# Mutating a minibinder against a glycosyltransferase

The target is a glycosyltransferase family 2 protein from Hyphomicrobiales.

Target sequence: MLLTIAFGDAQCLDLQARLARRLVRHDLHIVADNSISEAAADENRQICAARGVPYVRLPANPWTVKNPSRSHGAALNWMWRNILKPAAPAAFGFLDQDLFPTQPCDPFAPLQDVAFYGDLRRAGARWYLWAGYCFFRFDAVSRKPLDFGLDWFAGLDTGGANWEVLYRDVDPNALPQRPITEFAALPGVDLRQAYCEWRGSWLHEVGLDGDLSLKAKKREAVLRLLEPTLQALPGSALQ

Starting binder sequence: GFRSQDEEVRYLQKRPHLIEVQLAIIPVKIRNAKRAIASGDSSAESRLVFYQELLPMVRRLREEERRRQ

Folding the sequences together gives this model.
């Protein structure tokens, strides 16, 4: 079971839904909408309906406007308690909305050998799986008091609150190695100001740009870069 | 915890925005239970019956909610 937390970016959501449907092996893809405004949420709802993706409008939380990282953790915790845990899937995983697959993949295949894996991040003597890309075998984690929030006092970002219950007793070197991260060249965009990266065969747009006009140019370049991939997908015939 | 089909319908009656996602989940649970039974996991038989009975109940709830909208 794939879960995407949507947050006010309909273009990302539409692009990810189209690519994931064709390139990512999964039984179900659910979108949970954590957008601030109802207008943004309504746009995301219409996209999910058009793409045949199950959609949940999340309730507001104390951080929805004030702290995006804490709001993301609260959204994942809400989805864990109300949807994922009751559903008891064989496996589940989280995608950030600005991650785009570009080749056929099965992100659940490594779970045959490990209980969980993903974008491993270190914080001093601690580590965690970043909540934007992580996958879990349900039976290995479901009986533990999971918390996908952060602990910034300990240097742990979103997903890091699981240090005590999931990660502290696991050797991080026993997990699948994270794909090499490479700077993504985008035609017509200054790479020093328009951060975008490859994570193996996944494109991560990364929202670190401070200039709104540059963000728009980056998005346009990402869409242009990924258009050939969408056109080359199976079931696309000349006639 | 464990819920009966009636308890699940009552839960969804109070949370109608979850009905469509549950209708997407239940067919996946049915398919996976059938595969498990075919592989010799007899414990999946009760799960199959549970979700096979639940599916039409939640479909009926969706129709009732659509009439109210």
């Amino acid at each position: 079971m794939l879960l995407t937390i949507a947050f006010g970016d309909a273009q990302c959501l539409d692009l990810q839904a189209r690519l994931a449907r064709r390139l990512v092996r999964h039984d179900l893809h659910i979108v949970a909408d954590n957008s601030i405004s109802e207008a943004a949420a309504d746009e995301n709802r219409q996209i999910c309906a058009a793409r045949g993706v199950p959609y949940v409008r999340l309730p507001a939380n104390p951080w929805t406007v004030k702290n995006p990282s804490r709001s993301h953790g609260a959204a994942l915790n809400w989805m864990w308690r109300n949807i994922l845990k009751p559903a008891a899937p064989a496996a589940f995983g989280f995608l950030d909305q600005d991650l785009f697959p570009t080749q056929p993949c099965d992100p659940f295949a490594p779970l045959q050998d490990v209980a969980f894996y993903g974008d491993l991040r270190r914080a001093g003597a601690r580590w965690y799986l970043w909540a934007g890309y992580c996958f879990f075998r349900f039976d290995a984690v479901s009986r533990k008091p999971l918390d996908f929030g952060l602990d910034w006092f300990a240097g742990l970002d979103t997903g890091g609150a699981n240090w005590e219950v999931l990660y502290r007793d696991v050797d991080p070197n026993a997990l699948p190695q994270r794909p090499i991260t490479e700077f993504a060249a985008l035609p017509g965009v200054d790479l020093r100001q328009a951060y975008c990266e490859w994570r193996g065969s996944w494109l991560h747009e990364v929202g670190l740009d401070g200039d709104l006009s540059l963000k728009a140019k980056k998005r346009e370049a990402v869409l242009r870069l990924l258009e050939p991939t969408l056109q080359a997908l199976p079931g696309s015939a000349l006639q | 915890g464990f819920r009966s089909q009636d308890e699940e319908v009552r839960y969804l009656q109070k949370r109608p925005h979850l009905i469509e996602v549950q209708l997407a989940i239940i067919p996946v649970k049915i398919r996976n239970a059938k595969r498990a039974i075919a592989s010799g996991d007899s414990s999946a038989e009760s799960r199959l019956v549970f979700y096979q009975e639940l599916l039409p109940m939640v479909r009926r709830l969706r129709e009732e909610e659509r009439r109210r909208q």

All structures and binding changes described here are computational predictions, not experimental observations.

## K to A at position 29

Changing the binder's K29 to alanine is computed to be strongly unfavorable. The lysine, on helix 2, hydrogen-bonds to the backbone of target A87 and A88. A methyl group cannot do that, and the model no longer places the binder reliably.

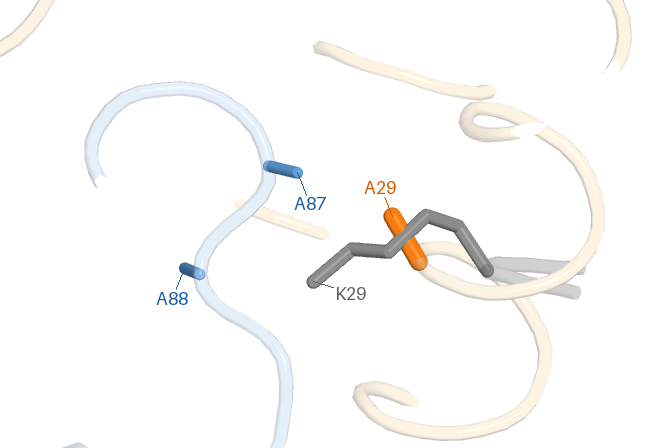
K to A at position 29 near target A87 and A88, with the old side chain gray, the new one orange and target residues blue. Throughout, dashed lines are the polar contacts of just the one model drawn; some don't hold up in repeat predictions, and the text doesn't count them.

## R to W at position 31

Predicted affinity is far lower with tryptophan. R31, also on helix 2, forms a salt bridge with target D27. A neutral indole cannot replace that charge pairing, which may be why the binding mode becomes uncertain.

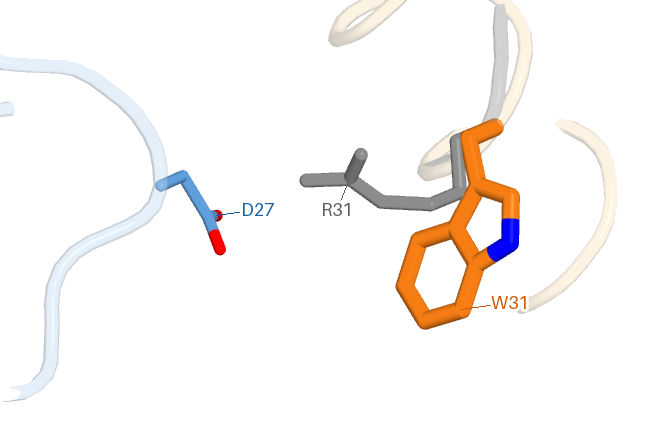
R to W at position 31, overlaid on the parent pose beside target D27.

## V to I at position 21, R to W at position 31

This double mutant is far inferior by the score, with no dependable placement. Binder V21 ordinarily rests against target I30 and V56. Since the tryptophan alone is already damaging, we cannot judge the isoleucine.

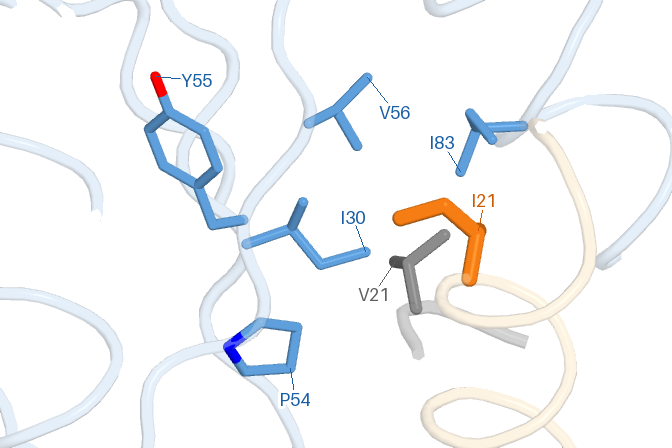
V to I at position 21 among target I30, P54, Y55, V56 and I83.

## R to F at position 31

Phenylalanine makes the binder much less likely to bind, by the model, and leaves its orientation unresolved. This smaller ring also gives up the salt bridge to target D27, suggesting that tryptophan's bulk is not the whole problem.

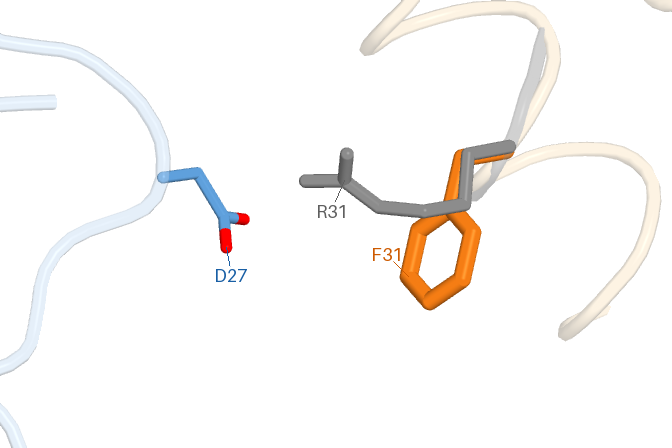
R to F at position 31, superimposed on the parent pose near target D27.

## I to A at position 25

This truncation is predicted to be very harmful. Binder I25, on helix 2, lies against target M1, I30 and A87. Alanine probably leaves a gap in that hydrophobic patch, and the model finds no convincing complex.

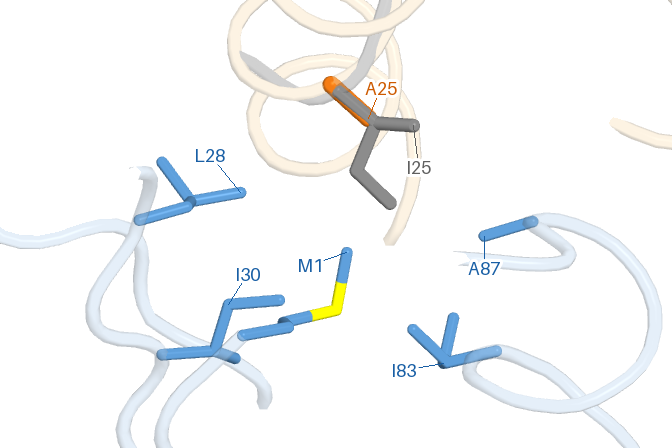
I to A at position 25, overlaid on the parent pose with target M1, L28, I30, I83 and A87.

## V to L at position 21

Predicted affinity is essentially unchanged. Leucine keeps the valine's contacts with target I30 and V56 and reaches I83, but binder I25 loses touch with target I30 and A87. Gain and loss plausibly cancel, and the parent sequence keeps valine.

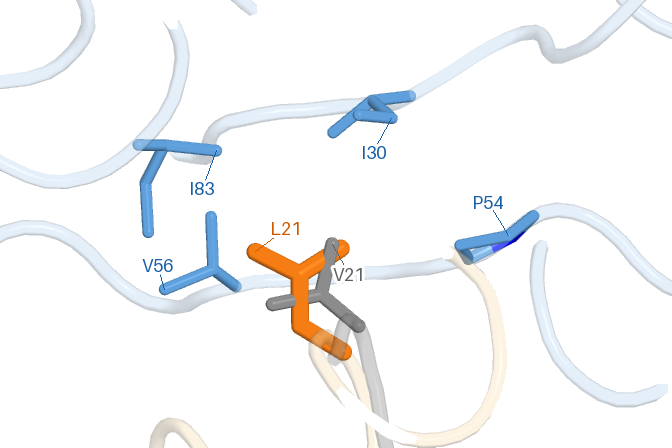
V to L at position 21 with target I30, P54, V56 and I83.

## Y to F at position 11

Removing the hydroxyl is predicted to be harmless, though no improvement. Y11, on binder helix 1, hydrogen-bonds to target N82, which phenylalanine only grazes. That bond appears dispensable here, but the tyrosine stays.

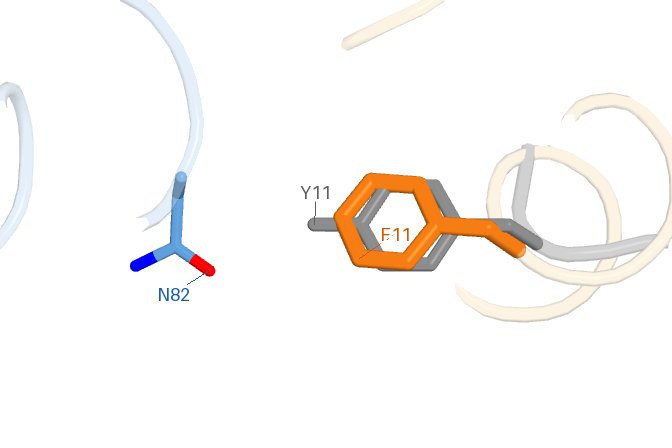
Y to F at position 11 beside target N82.

## Q to L at position 22, N to K at position 32

Together these mutations are computed to be highly unfavorable, and the docking becomes unreliable. In the parent, these helix 2 residues are marginal: Q22 brushes target I83, and N32 brushes target D27. Those contacts do not explain the loss, and neither mutation can be singled out.

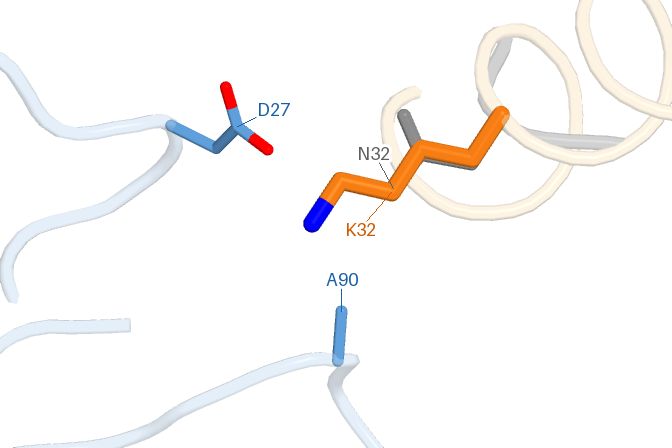
N to K at position 32, superimposed on the parent pose near target D27 and A90.

## A to D at position 24

With aspartate, the model rates binding much less likely and settles on no clear arrangement. A24, on binder helix 2, nestles against target L28 and P54. A larger, charged group there would probably be crowded and stripped of water without compensation.

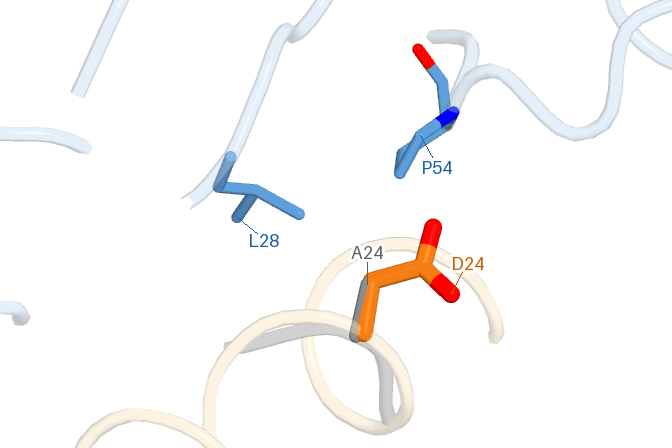
A to D at position 24, overlaid on the parent pose against target L28 and P54.

## R to Y at position 31, Y to F at position 51

Predicted affinity falls sharply, and the complex is poorly defined. Binder Y51, on helix 3, has no persistent contact with the target, whereas R31 pairs with target D27. The lost salt bridge is the likelier cause, given the other aromatics at 31, though a contribution from F51 remains possible.

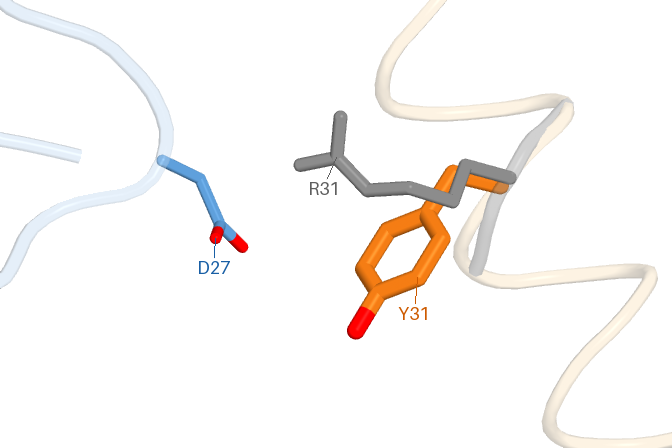
R to Y at position 31, placed on the parent pose beside target D27.

## L to F at position 18

By the score, this mutant is greatly inferior. L18, on binder helix 2, fits against target V56, W78 and I83. Phenylalanine is also hydrophobic, yet yields no trustworthy placement, perhaps because its broad, rigid ring is the wrong shape.

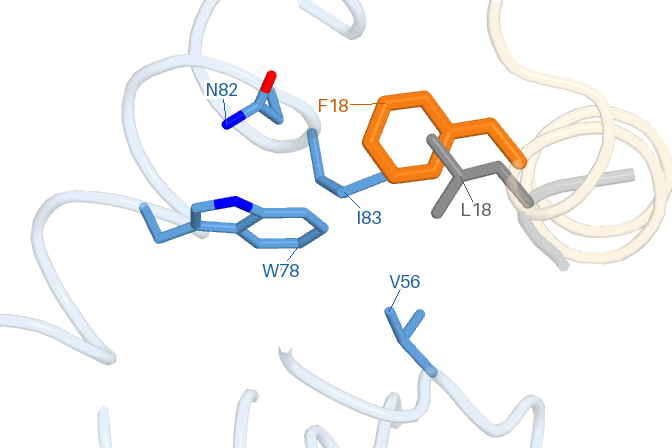
L to F at position 18 among target V56, W78, N82 and I83.

## K to F at position 29

An aromatic here is predicted to be severely harmful. Like alanine, it has no side-chain donor for the backbone of target A87 and A88, and the added bulk does not restore a credible complex.

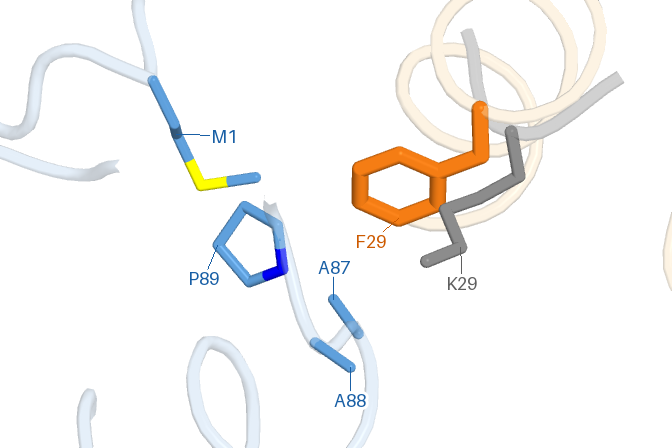
K to F at position 29 with target M1, A87, A88 and P89.

## K to R at position 29

Arginine gives a far lower predicted affinity and an uncertain binding mode. Positive charge is therefore not enough. The backbone of target A87 and A88 seems to suit lysine's reach and compact amino group better than a wide guanidinium.

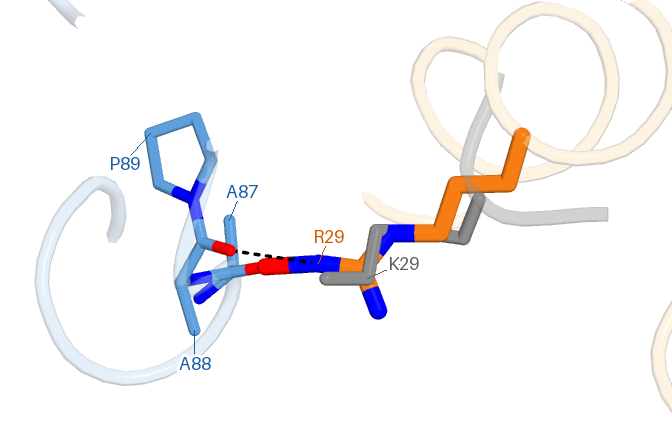
K to R at position 29 near target A87, A88 and P89.

## H to E at position 17, V to M at position 28

This pair on helix 2 is computed to be favorable, and becomes the parent sequence. Where V28 meets only target D27, methionine also reaches M1 and L28. Binder H17 skims target V56, R57 and W78, while glutamate skims only V56 and W78.

Elsewhere, binder R15 gains a hydrogen bond to target N82, and R31 gains one to the D27 backbone. Target I83 now meets binder V21 instead of L18. Methionine's wider hydrophobic contact is an attractive explanation, but neither mutation is tested alone.

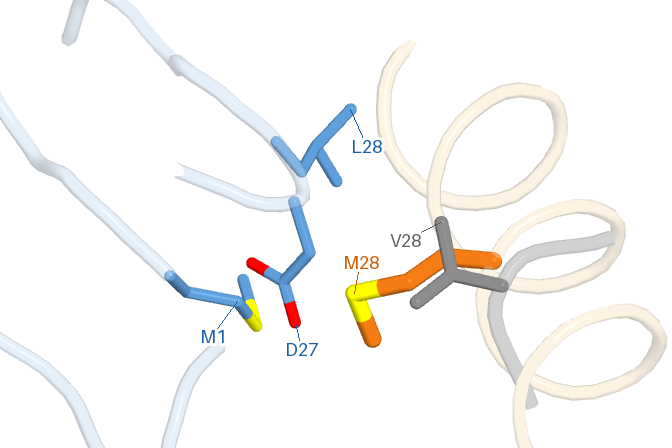
V to M at position 28 with target M1, D27 and L28.

## R to A at position 15

Relative to the new parent, this mutant is much less likely to bind, by the model. R15, in a binder loop, hydrogen-bonds to target N82, while alanine makes no lasting contact. Binder L18 regains target I83, apparently too little to compensate.

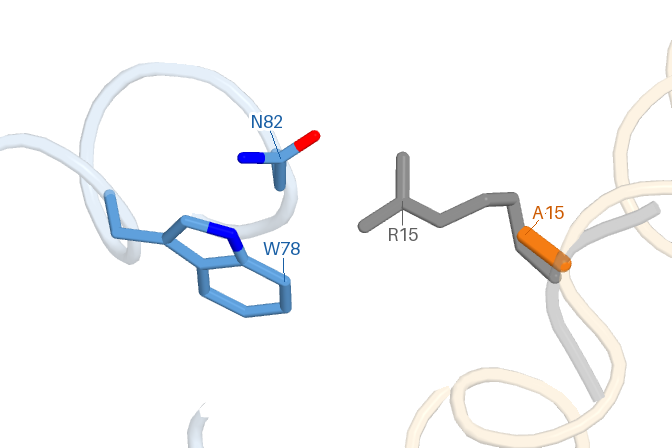
R to A at position 15 near target W78 and N82.

## N to L at position 32

Leucine is predicted to be helpful and joins the parent sequence. The asparagine hardly reaches target D27, whereas leucine rests against it. The gain probably comes from closer packing, since even a charged residue offers some nonpolar surface.

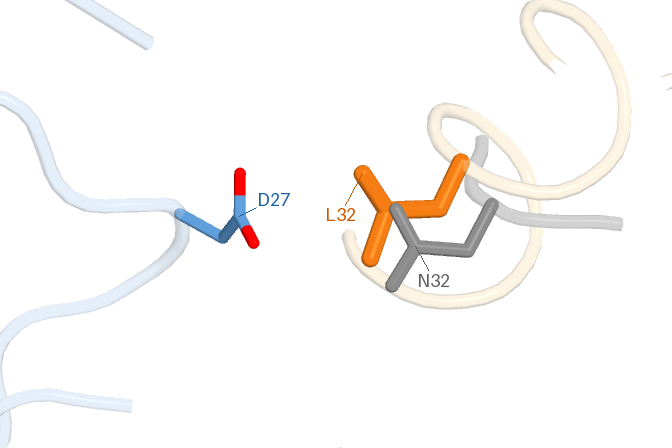
N to L at position 32 beside target D27.

## Q to F at position 22

Predicted affinity is higher, and the mutation is kept. In the current parent, Q22 has no consistent target contact; phenylalanine lies against target I83 and A87, presumably covering exposed hydrophobic surface. Binder Y11 also gains a hydrogen bond to the target N82 backbone and contact with P86, while binder L18 settles against N82.

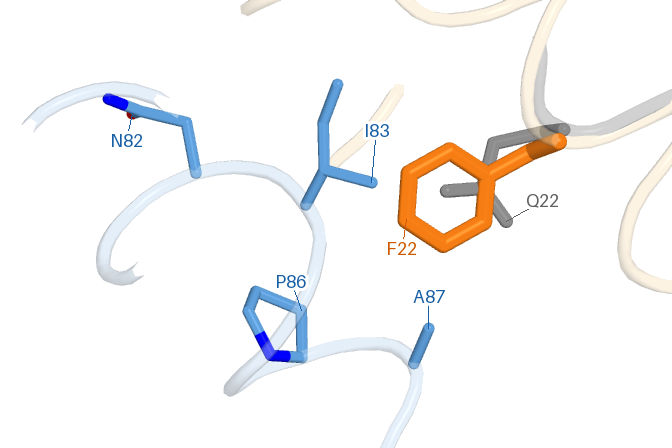
Q to F at position 22 with target N82, I83, P86 and A87.

## The resulting binder

The best design carries H to E at position 17, Q to F at position 22, V to M at position 28 and N to L at position 32. It is far superior to the start by the score, and its interface is predicted with confidence.

Final binder sequence: GFRSQDEEVRYLQKRPELIEVFLAIIPMKIRLAKRAIASGDSSAESRLVFYQELLPMVRRLREEERRRQ

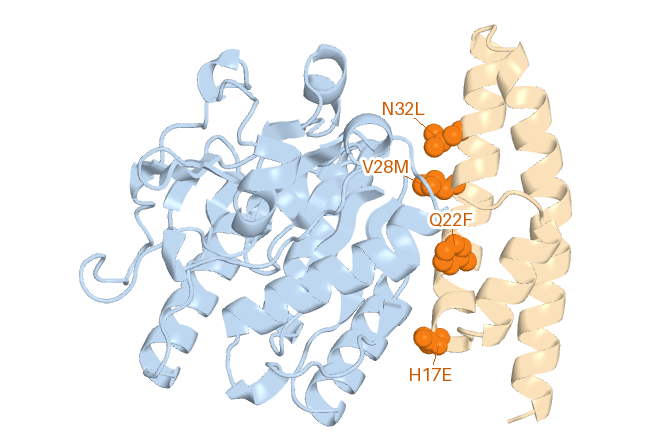
The final complex, with the target pale blue, the binder pale orange and side chains that differ from the start as orange spheres.

## What this target wants

The predictions favor a hydrophobic face on binder helix 2, with carefully matched sizes. Leucine suits position 18, against target W78, N82 and I83. Valine or leucine serves at 21, a small alanine at 24, and isoleucine at 25, over target M1, I30 and A87. Phenylalanine at 22 and leucine at 32 extend the packing, as does methionine at 28, although its benefit is computed only alongside E17.

Around that face, the model prefers specific polar partners: arginine at 15 for target N82, lysine at 29 for the A87 and A88 backbone, and arginine at 31 for D27. In the final model, R31 bonds to the D27 backbone and binder R35 supplies the salt bridge. Binder F2 and Y11 add contact with target P86.

The changes to avoid, on these predictions, are shortening R15 or I25 to alanine, putting phenylalanine at 18, aspartate at 24 or an aromatic at 31, and replacing K29, even with arginine.